# Reshaping a minibinder for a DUF5348 protein

The target is a bacterial DUF5348 domain-containing protein, and the binder has 93 residues. All structures and binding outcomes here come from computer models, not measurements.

Target: MKIVDITPCYRITLENGSYGMETYIDTDSKLRITFDDGKTLTGYIERVEYGTYPDENDTLIIRAEDDKLYILVGNGITDIEELSE

Starting binder: GDDDDDDDLIIVEIGDVVVIFSRRAILEMIRRYRERYPDFDESDPDEGREAIKRILVRMILRPVASDISDEERKELRAAVRPVIGELIDEVFN

Predicted structure:
Amino acid sequence: MKIVDITPCYRITLENGSYGMETYIDTDSKLRITFDDGKTLTGYIERVEYGTYPDENDTLIIRAEDDKLYILVGNGITDIEELSE
Amino acid sequence: GDDDDDDDLIIVEIGDVVVIFSRRAILEMIRRYRERYPDFDESDPDEGREAIKRILVRMILRPVASDISDEERKELRAAVRPVIGELIDEVFN
């Protein structure tokens, strides 16, 4: 028996009622992120910054298709989808 | 536009860095700081407001500090500080 694959992932939990919505996102996957106003952003997770203060949320940094870095601050995200290339 | 302060997403762009934050989420964070640290409001209101502003601006800038130049950081701080200041004034009024 041998290791056939090791895939790094983020486990991302969005608030959704009592249960929360857990999803596992490969670190290299293309994502579509939907905001509270219905707008979307498509790109890749460049990195995450975990909150260090009691009321600070985790921050997602996205490298978008326009090659810009998007810093998503606050809790305005309603959905995260992995897209097939 | 400029006269429509009810938009939920606030977008600040400097070079290749775009900061997107929810007005409502930031207002909620400010309210939590005010409630958790009530002496901000009593001892020195101007100093308390500046302390919260520094915390929030640092929280926005820290994630990209290593990806941007010192000049871009100064520009981003200059763009973000007034926006955060207005939101703080909304809570503290």

The binder's second strand pairs, backbone to backbone, with the target strand carrying L69, I71 and V73. Its first helix lies by target D55 and G74, and its second crosses target R47, E49 and T59. Below, residues belong to the binder unless marked as the target's.

## Step 1: V19A/V64I

Problem: V19 and V64 both rest against target I71. With V19A/V64I, would the modelled binder hold on more firmly?

Solution: No, about as firmly, so the start remains the running best. Both retain their contact and I64 adds target L69, suggesting some tolerance for size changes here.

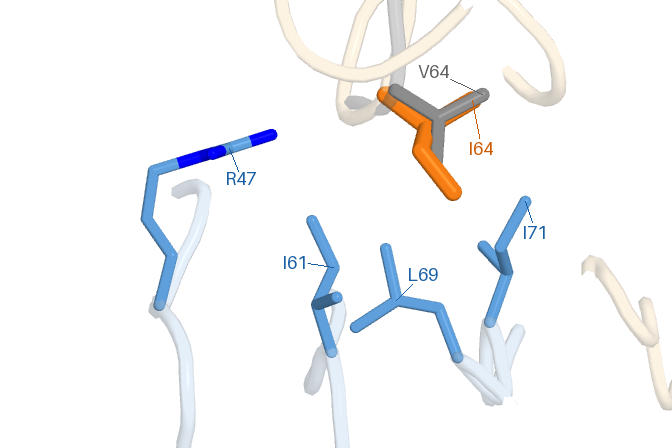
V64I near target L69 and I71, with the old side chain gray, the new orange and target residues blue. The close-ups each come from a single predicted structure, whose polar contacts are dashed; the text counts only contacts that most of the models share.

## Step 2: D16G/P63K

Problem: D16 forms a backbone hydrogen bond with target L69; P63 lies against target E49, T59 and I61. Does D16G/P63K leave predicted binding intact?

Solution: Yes, and improves it, becoming the running best. G16 preserves the backbone bond. K63 forms a salt bridge with target E56 and a hydrogen bond with target T59. Lysine plausibly suits this acidic patch, though the replacements arrive together.

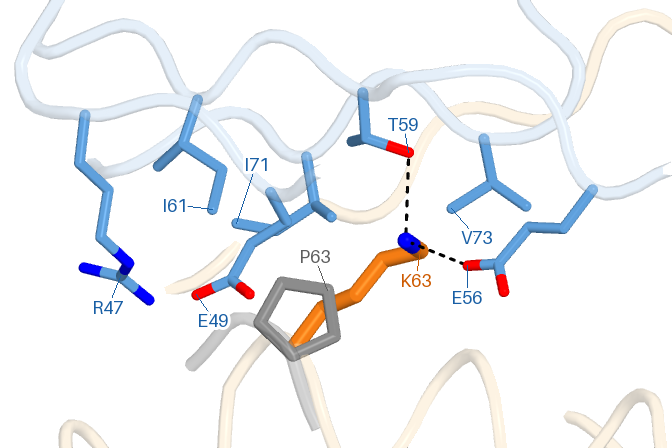
P63K near target E49, E56 and T59.

## Step 3: E13L/R58Y

Problem: E13 forms a salt bridge with target K68; R58 grazes target Y53. Is E13L/R58Y predicted to bind more strongly?

Solution: No, far more weakly, with no reliable placement on the target. Leucine cannot pair with lysine's charge, a possible cause, but R58Y may contribute.

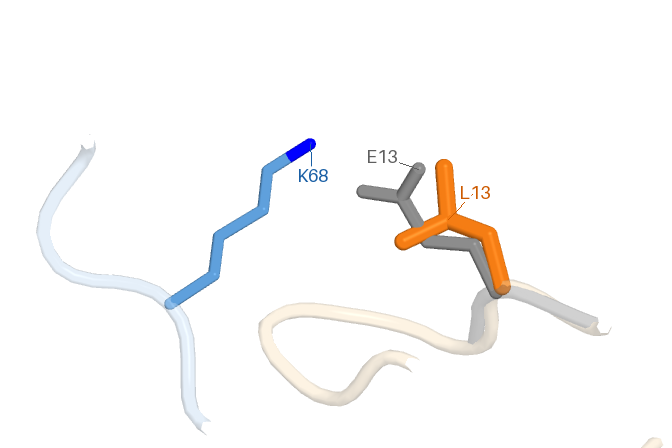
E13L beside target K68.

## Step 4: D7E/G16D/R32G

Problem: D7 brushes target D37, G16 bonds to target L69's backbone, and R32 lies against target D55. Would D7E/G16D/R32G hurt the predicted grip?

Solution: No, it holds steady, and the running best stays. Positions 7 and 32 make little contact now, while D16 keeps the backbone bond. Tolerance of aspartate here hints that K63 drove the gain in step 2.

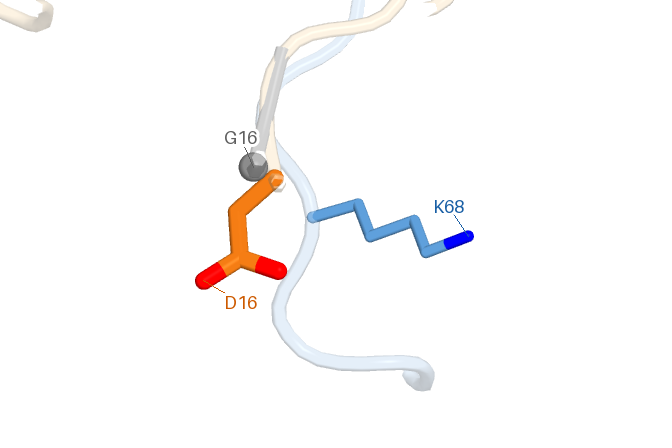
G16D near target K68.

## Step 5: E13N/I55N

Problem: E13 pairs with target K68, and I55 leans on target Y53. Does E13N/I55N make the binder stickier in the model?

Solution: No, less sticky. Neutral N13 loses the salt bridge, and polar N55 leaves the tyrosine. R62 also loses its bridge to target E49. Any of these could matter.

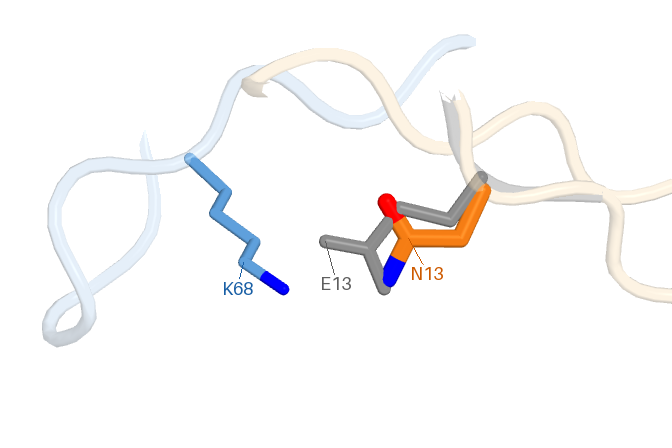
E13N beside target K68.

## Step 6: A25Y

Problem: A25, in the first helix, touches target G74. Would you expect A25Y to destabilise the complex?

Solution: No, it is predicted to stabilise it, giving a new running best. Y25 covers target N57, V73 and G74 and hydrogen-bonds to that asparagine's backbone. This lone replacement earns the credit, probably by filling space alanine cannot reach.

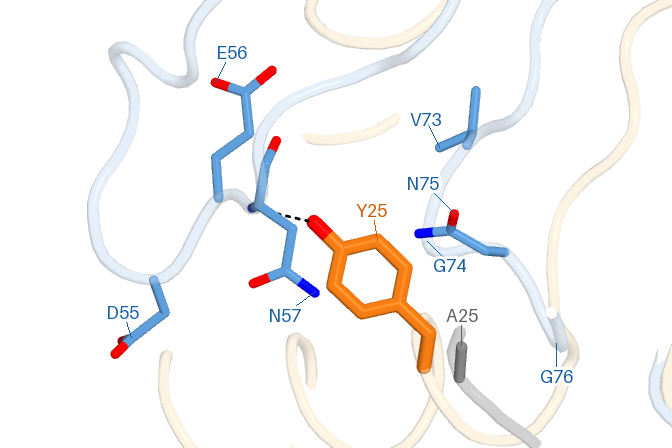
A25Y near target N57, V73 and G74.

## Step 7: L9V/I20L/S66E

Problem: L9 touches target F35, I20 sits against target Y70 and L72, and S66 skims target R47. With L9V/I20L/S66E, would the modelled binder hold on more firmly?

Solution: Yes, and this becomes the running best. L20 retains its partners, V9 leaves target F35, and E66 scarcely reaches target R47. Elsewhere, R62 gains target T52 and Y53, and D8 no longer crowds the like-charged target D36. These shifts may help, but no single replacement can be credited.

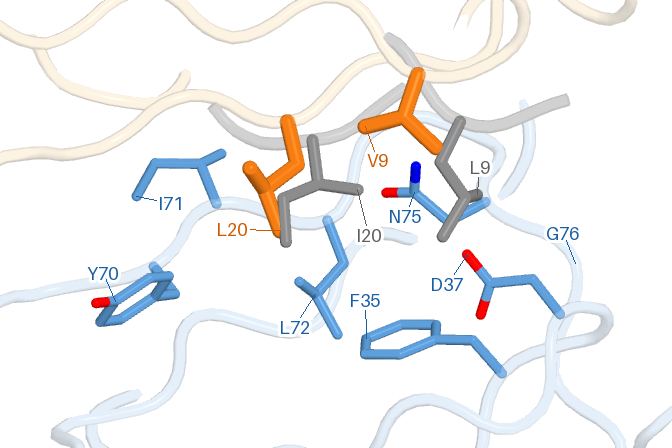
I20L and L9V near target F35, Y70 and L72.

## Step 8: M29L/I60V

Problem: M29 rests on target E56; I60 now has no lasting contact. Does M29L/I60V leave predicted binding intact?

Solution: Yes, essentially untouched, and the running best stays. L29 shifts to target D55 and V60 remains unengaged, apparently an even trade.

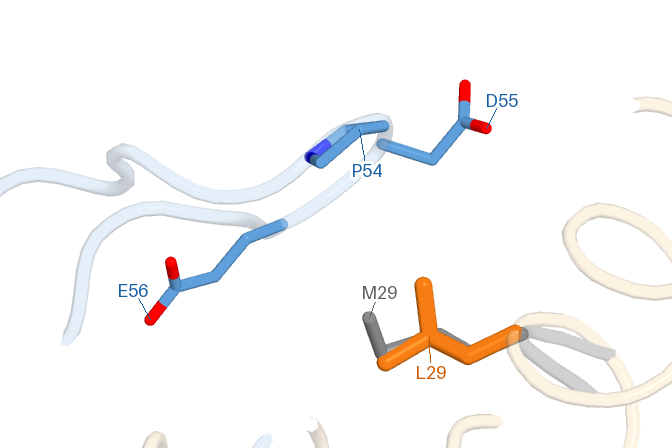
M29L near target D55 and E56.

## Step 9: V18T/S22P/R32E/R36K

Problem: V18 and S22 hydrogen-bond to the target strand, R32 pairs with target D55, and R36 touches target P54. Is V18T/S22P/R32E/R36K predicted to bind more strongly?

Solution: No, far more weakly, with no trustworthy binding arrangement. Proline lacks the backbone NH used in strand pairing, and E32 would face an acidic loop. Both are plausible causes, neither isolated.

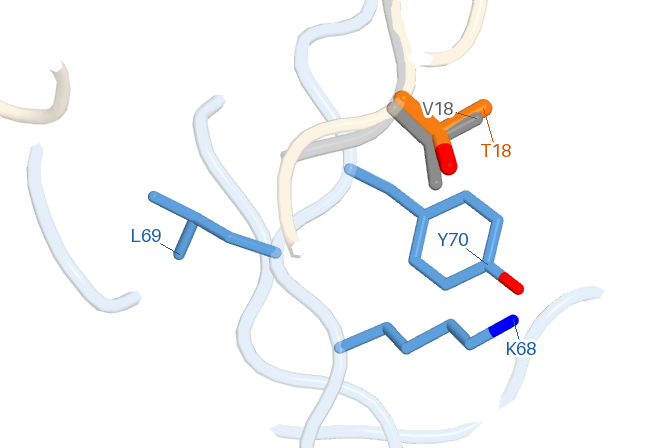
V18T near target K68, L69 and Y70.

## Step 10: V19L/S22V/K63H

Problem: V19 touches target I71, S22 bonds to target V73's backbone, and K63 pairs with target E56. Would V19L/S22V/K63H hurt the predicted grip?

Solution: Yes, severely. L19 and V22 keep their contacts, although V17 loses target I71. H63 hydrogen-bonds to target E49, E56 and T59 but forms no salt bridge. Shorter and mostly neutral, histidine may be a poor substitute for lysine.

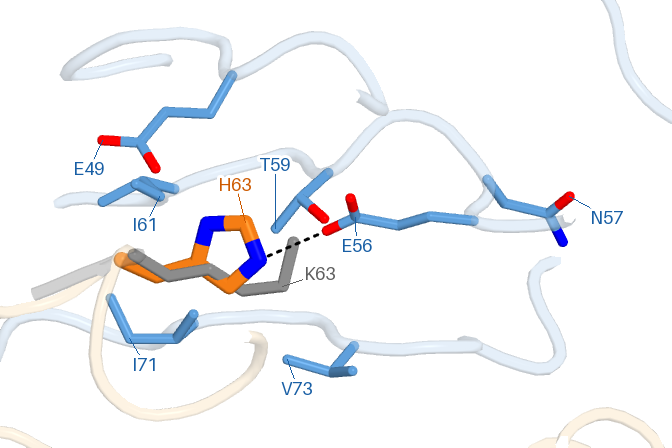
K63H near target E49, E56 and T59.

## Step 11: I26F

Problem: I26 only just reaches target V73. Does I26F make the binder stickier in the model?

Solution: No, about equally sticky, so the running best stays. F26 does settle against target V73, but added contact need not bring a predicted benefit.

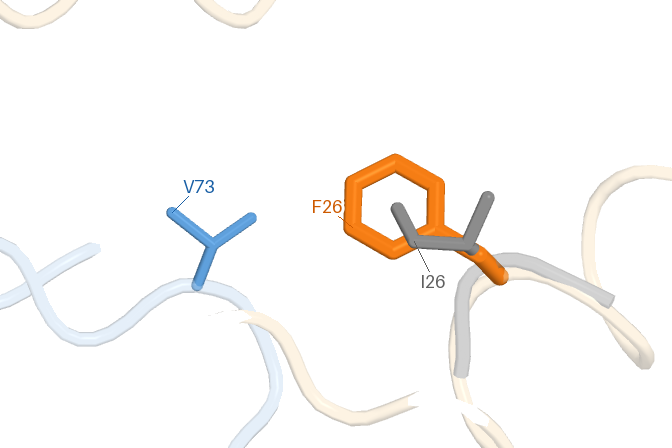
I26F beside target V73.

## Step 12: V17S/L20W/Y25Q/R62Q

Problem: V17 touches target I71, L20 target Y70 and L72, and Y25 target N57; R62 pairs with target E49 and E56. Would you expect V17S/L20W/Y25Q/R62Q to destabilise the complex?

Solution: Yes, greatly: the model finds no dependable complex. Tryptophan may crowd the paired strands, while the other replacements remove nonpolar surface, a ring and a charge. Their shares cannot be separated.

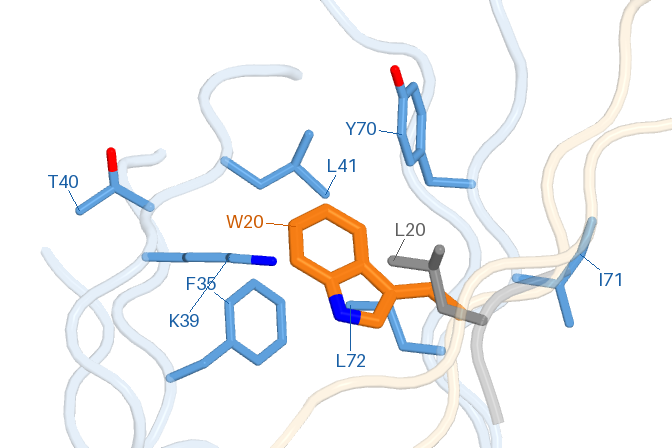
L20W near target F35, Y70 and L72.

## Step 13: F21R

Problem: F21, on the pairing strand, lies against target V73. With F21R, would the modelled binder hold on more firmly?

Solution: No, far less firmly, with no convincing placement. This replacement alone is responsible, probably because it forces a charge into a hydrophobic site.

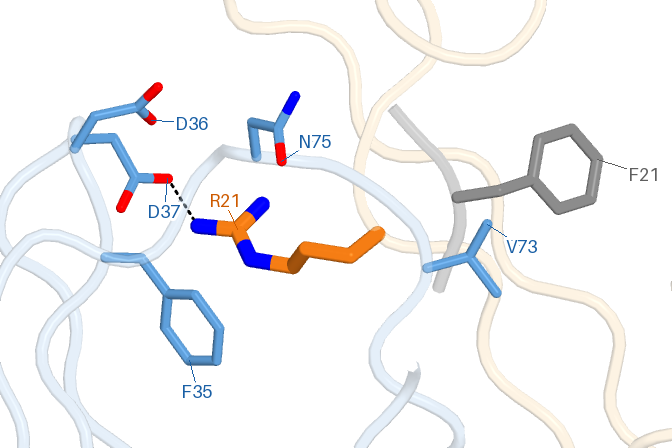
F21R near target F35, V73 and N75.

## Step 14: F21M/V64A/I68L/A79Q

Problem: F21 touches target V73 and V64 target I71; I68 and A79 make no sustained contact. Does F21M/V64A/I68L/A79Q leave predicted binding intact?

Solution: Yes, and improves it, becoming the running best. M21 keeps target V73, suggesting this site needs hydrophobicity more than a ring. A64 and V19 draw back from target I71, while E66 gains a salt bridge with target R47. That bridge may help, but its cause is unclear.

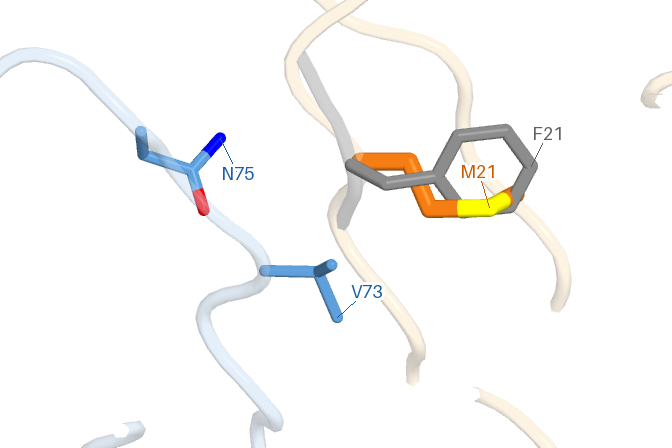
F21M near target V73 and N75.

## Step 15: Y25S/I55M/K63H/A64F

Problem: Y25 bonds to target N57, I55 touches target Y53, K63 pairs with target E49 and E56, and A64 grazes target I71. Is Y25S/I55M/K63H/A64F predicted to bind more strongly?

Solution: No, far more weakly. S25 retains only target G74, M55 disengages, and H63 again lacks salt bridges. F64 reaches target I71, but this probably cannot offset the combined losses.

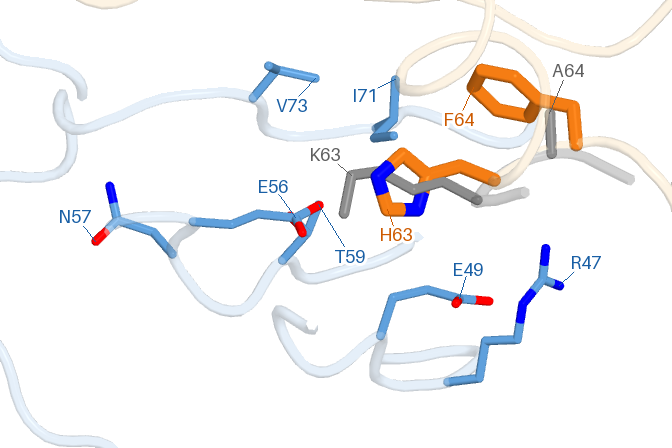
K63H and A64F near target E49, E56 and I71.

## Step 16: E13L/Y25R

Problem: E13 pairs with target K68; Y25 covers target N57, V73 and G74. Would E13L/Y25R hurt the predicted grip?

Solution: Yes, severely. L13 hardly meets target K68. R25 finds a salt bridge with target D36 but gives up target N57 and V73. The new charge pair apparently cannot repay what the two positions lose.

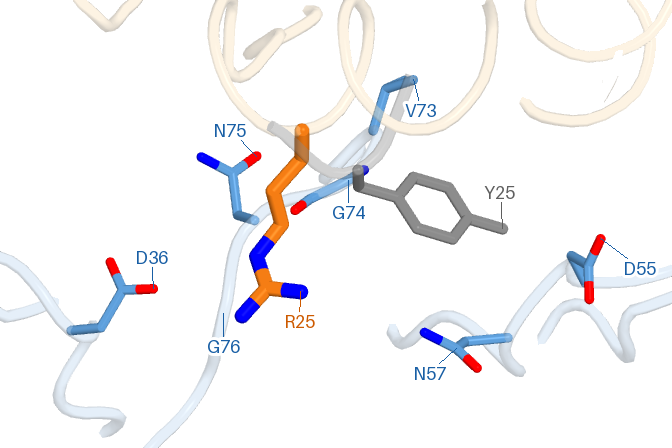
Y25R near target D36, N57, V73 and G74.

## The resulting design

The best design comes from step 14 and carries L9V/D16G/I20L/F21M/A25Y/P63K/V64A/S66E/I68L/A79Q. It is predicted to bind far better than the start, with a confidently modelled interface.

Final binder: GDDDDDDDVIIVEIGGVVVLMSRRYILEMIRRYRERYPDFDESDPDEGREAIKRILVRMILRKAAEDLSDEERKELRAQVRPVIGELIDEVFN

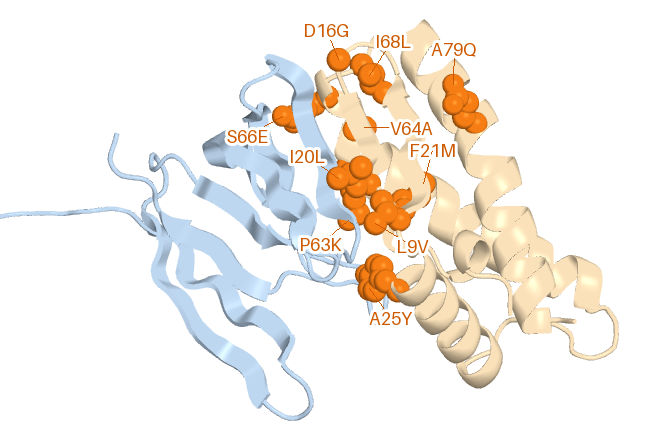
The whole complex, with the target pale blue, the binder pale orange and side chains changed from the start as orange spheres.

## What this target wants

The predictions favor a binder strand paired with target L69 to V73, with moderately sized hydrophobic residues at 17, 18 and 20, and methionine or phenylalanine at 21. Tyrosine at 25, reaching target N57, is the best-supported single improvement.

Around that core, they favor complementary charges: R62 and K63 against target E49 and E56, E13 against target K68, and E66 and D67 against target R47. R32 and R36 meet target D55, although losing the former is tolerated in step 4. I55 supplies nonpolar contact with target Y53.

The clearest thing to avoid is arginine at 21. Designs with histidine at 63, proline at 22 or tryptophan at 20, or lacking E13, I55 or an established Y25, also fare worse in the models, though always alongside other replacements.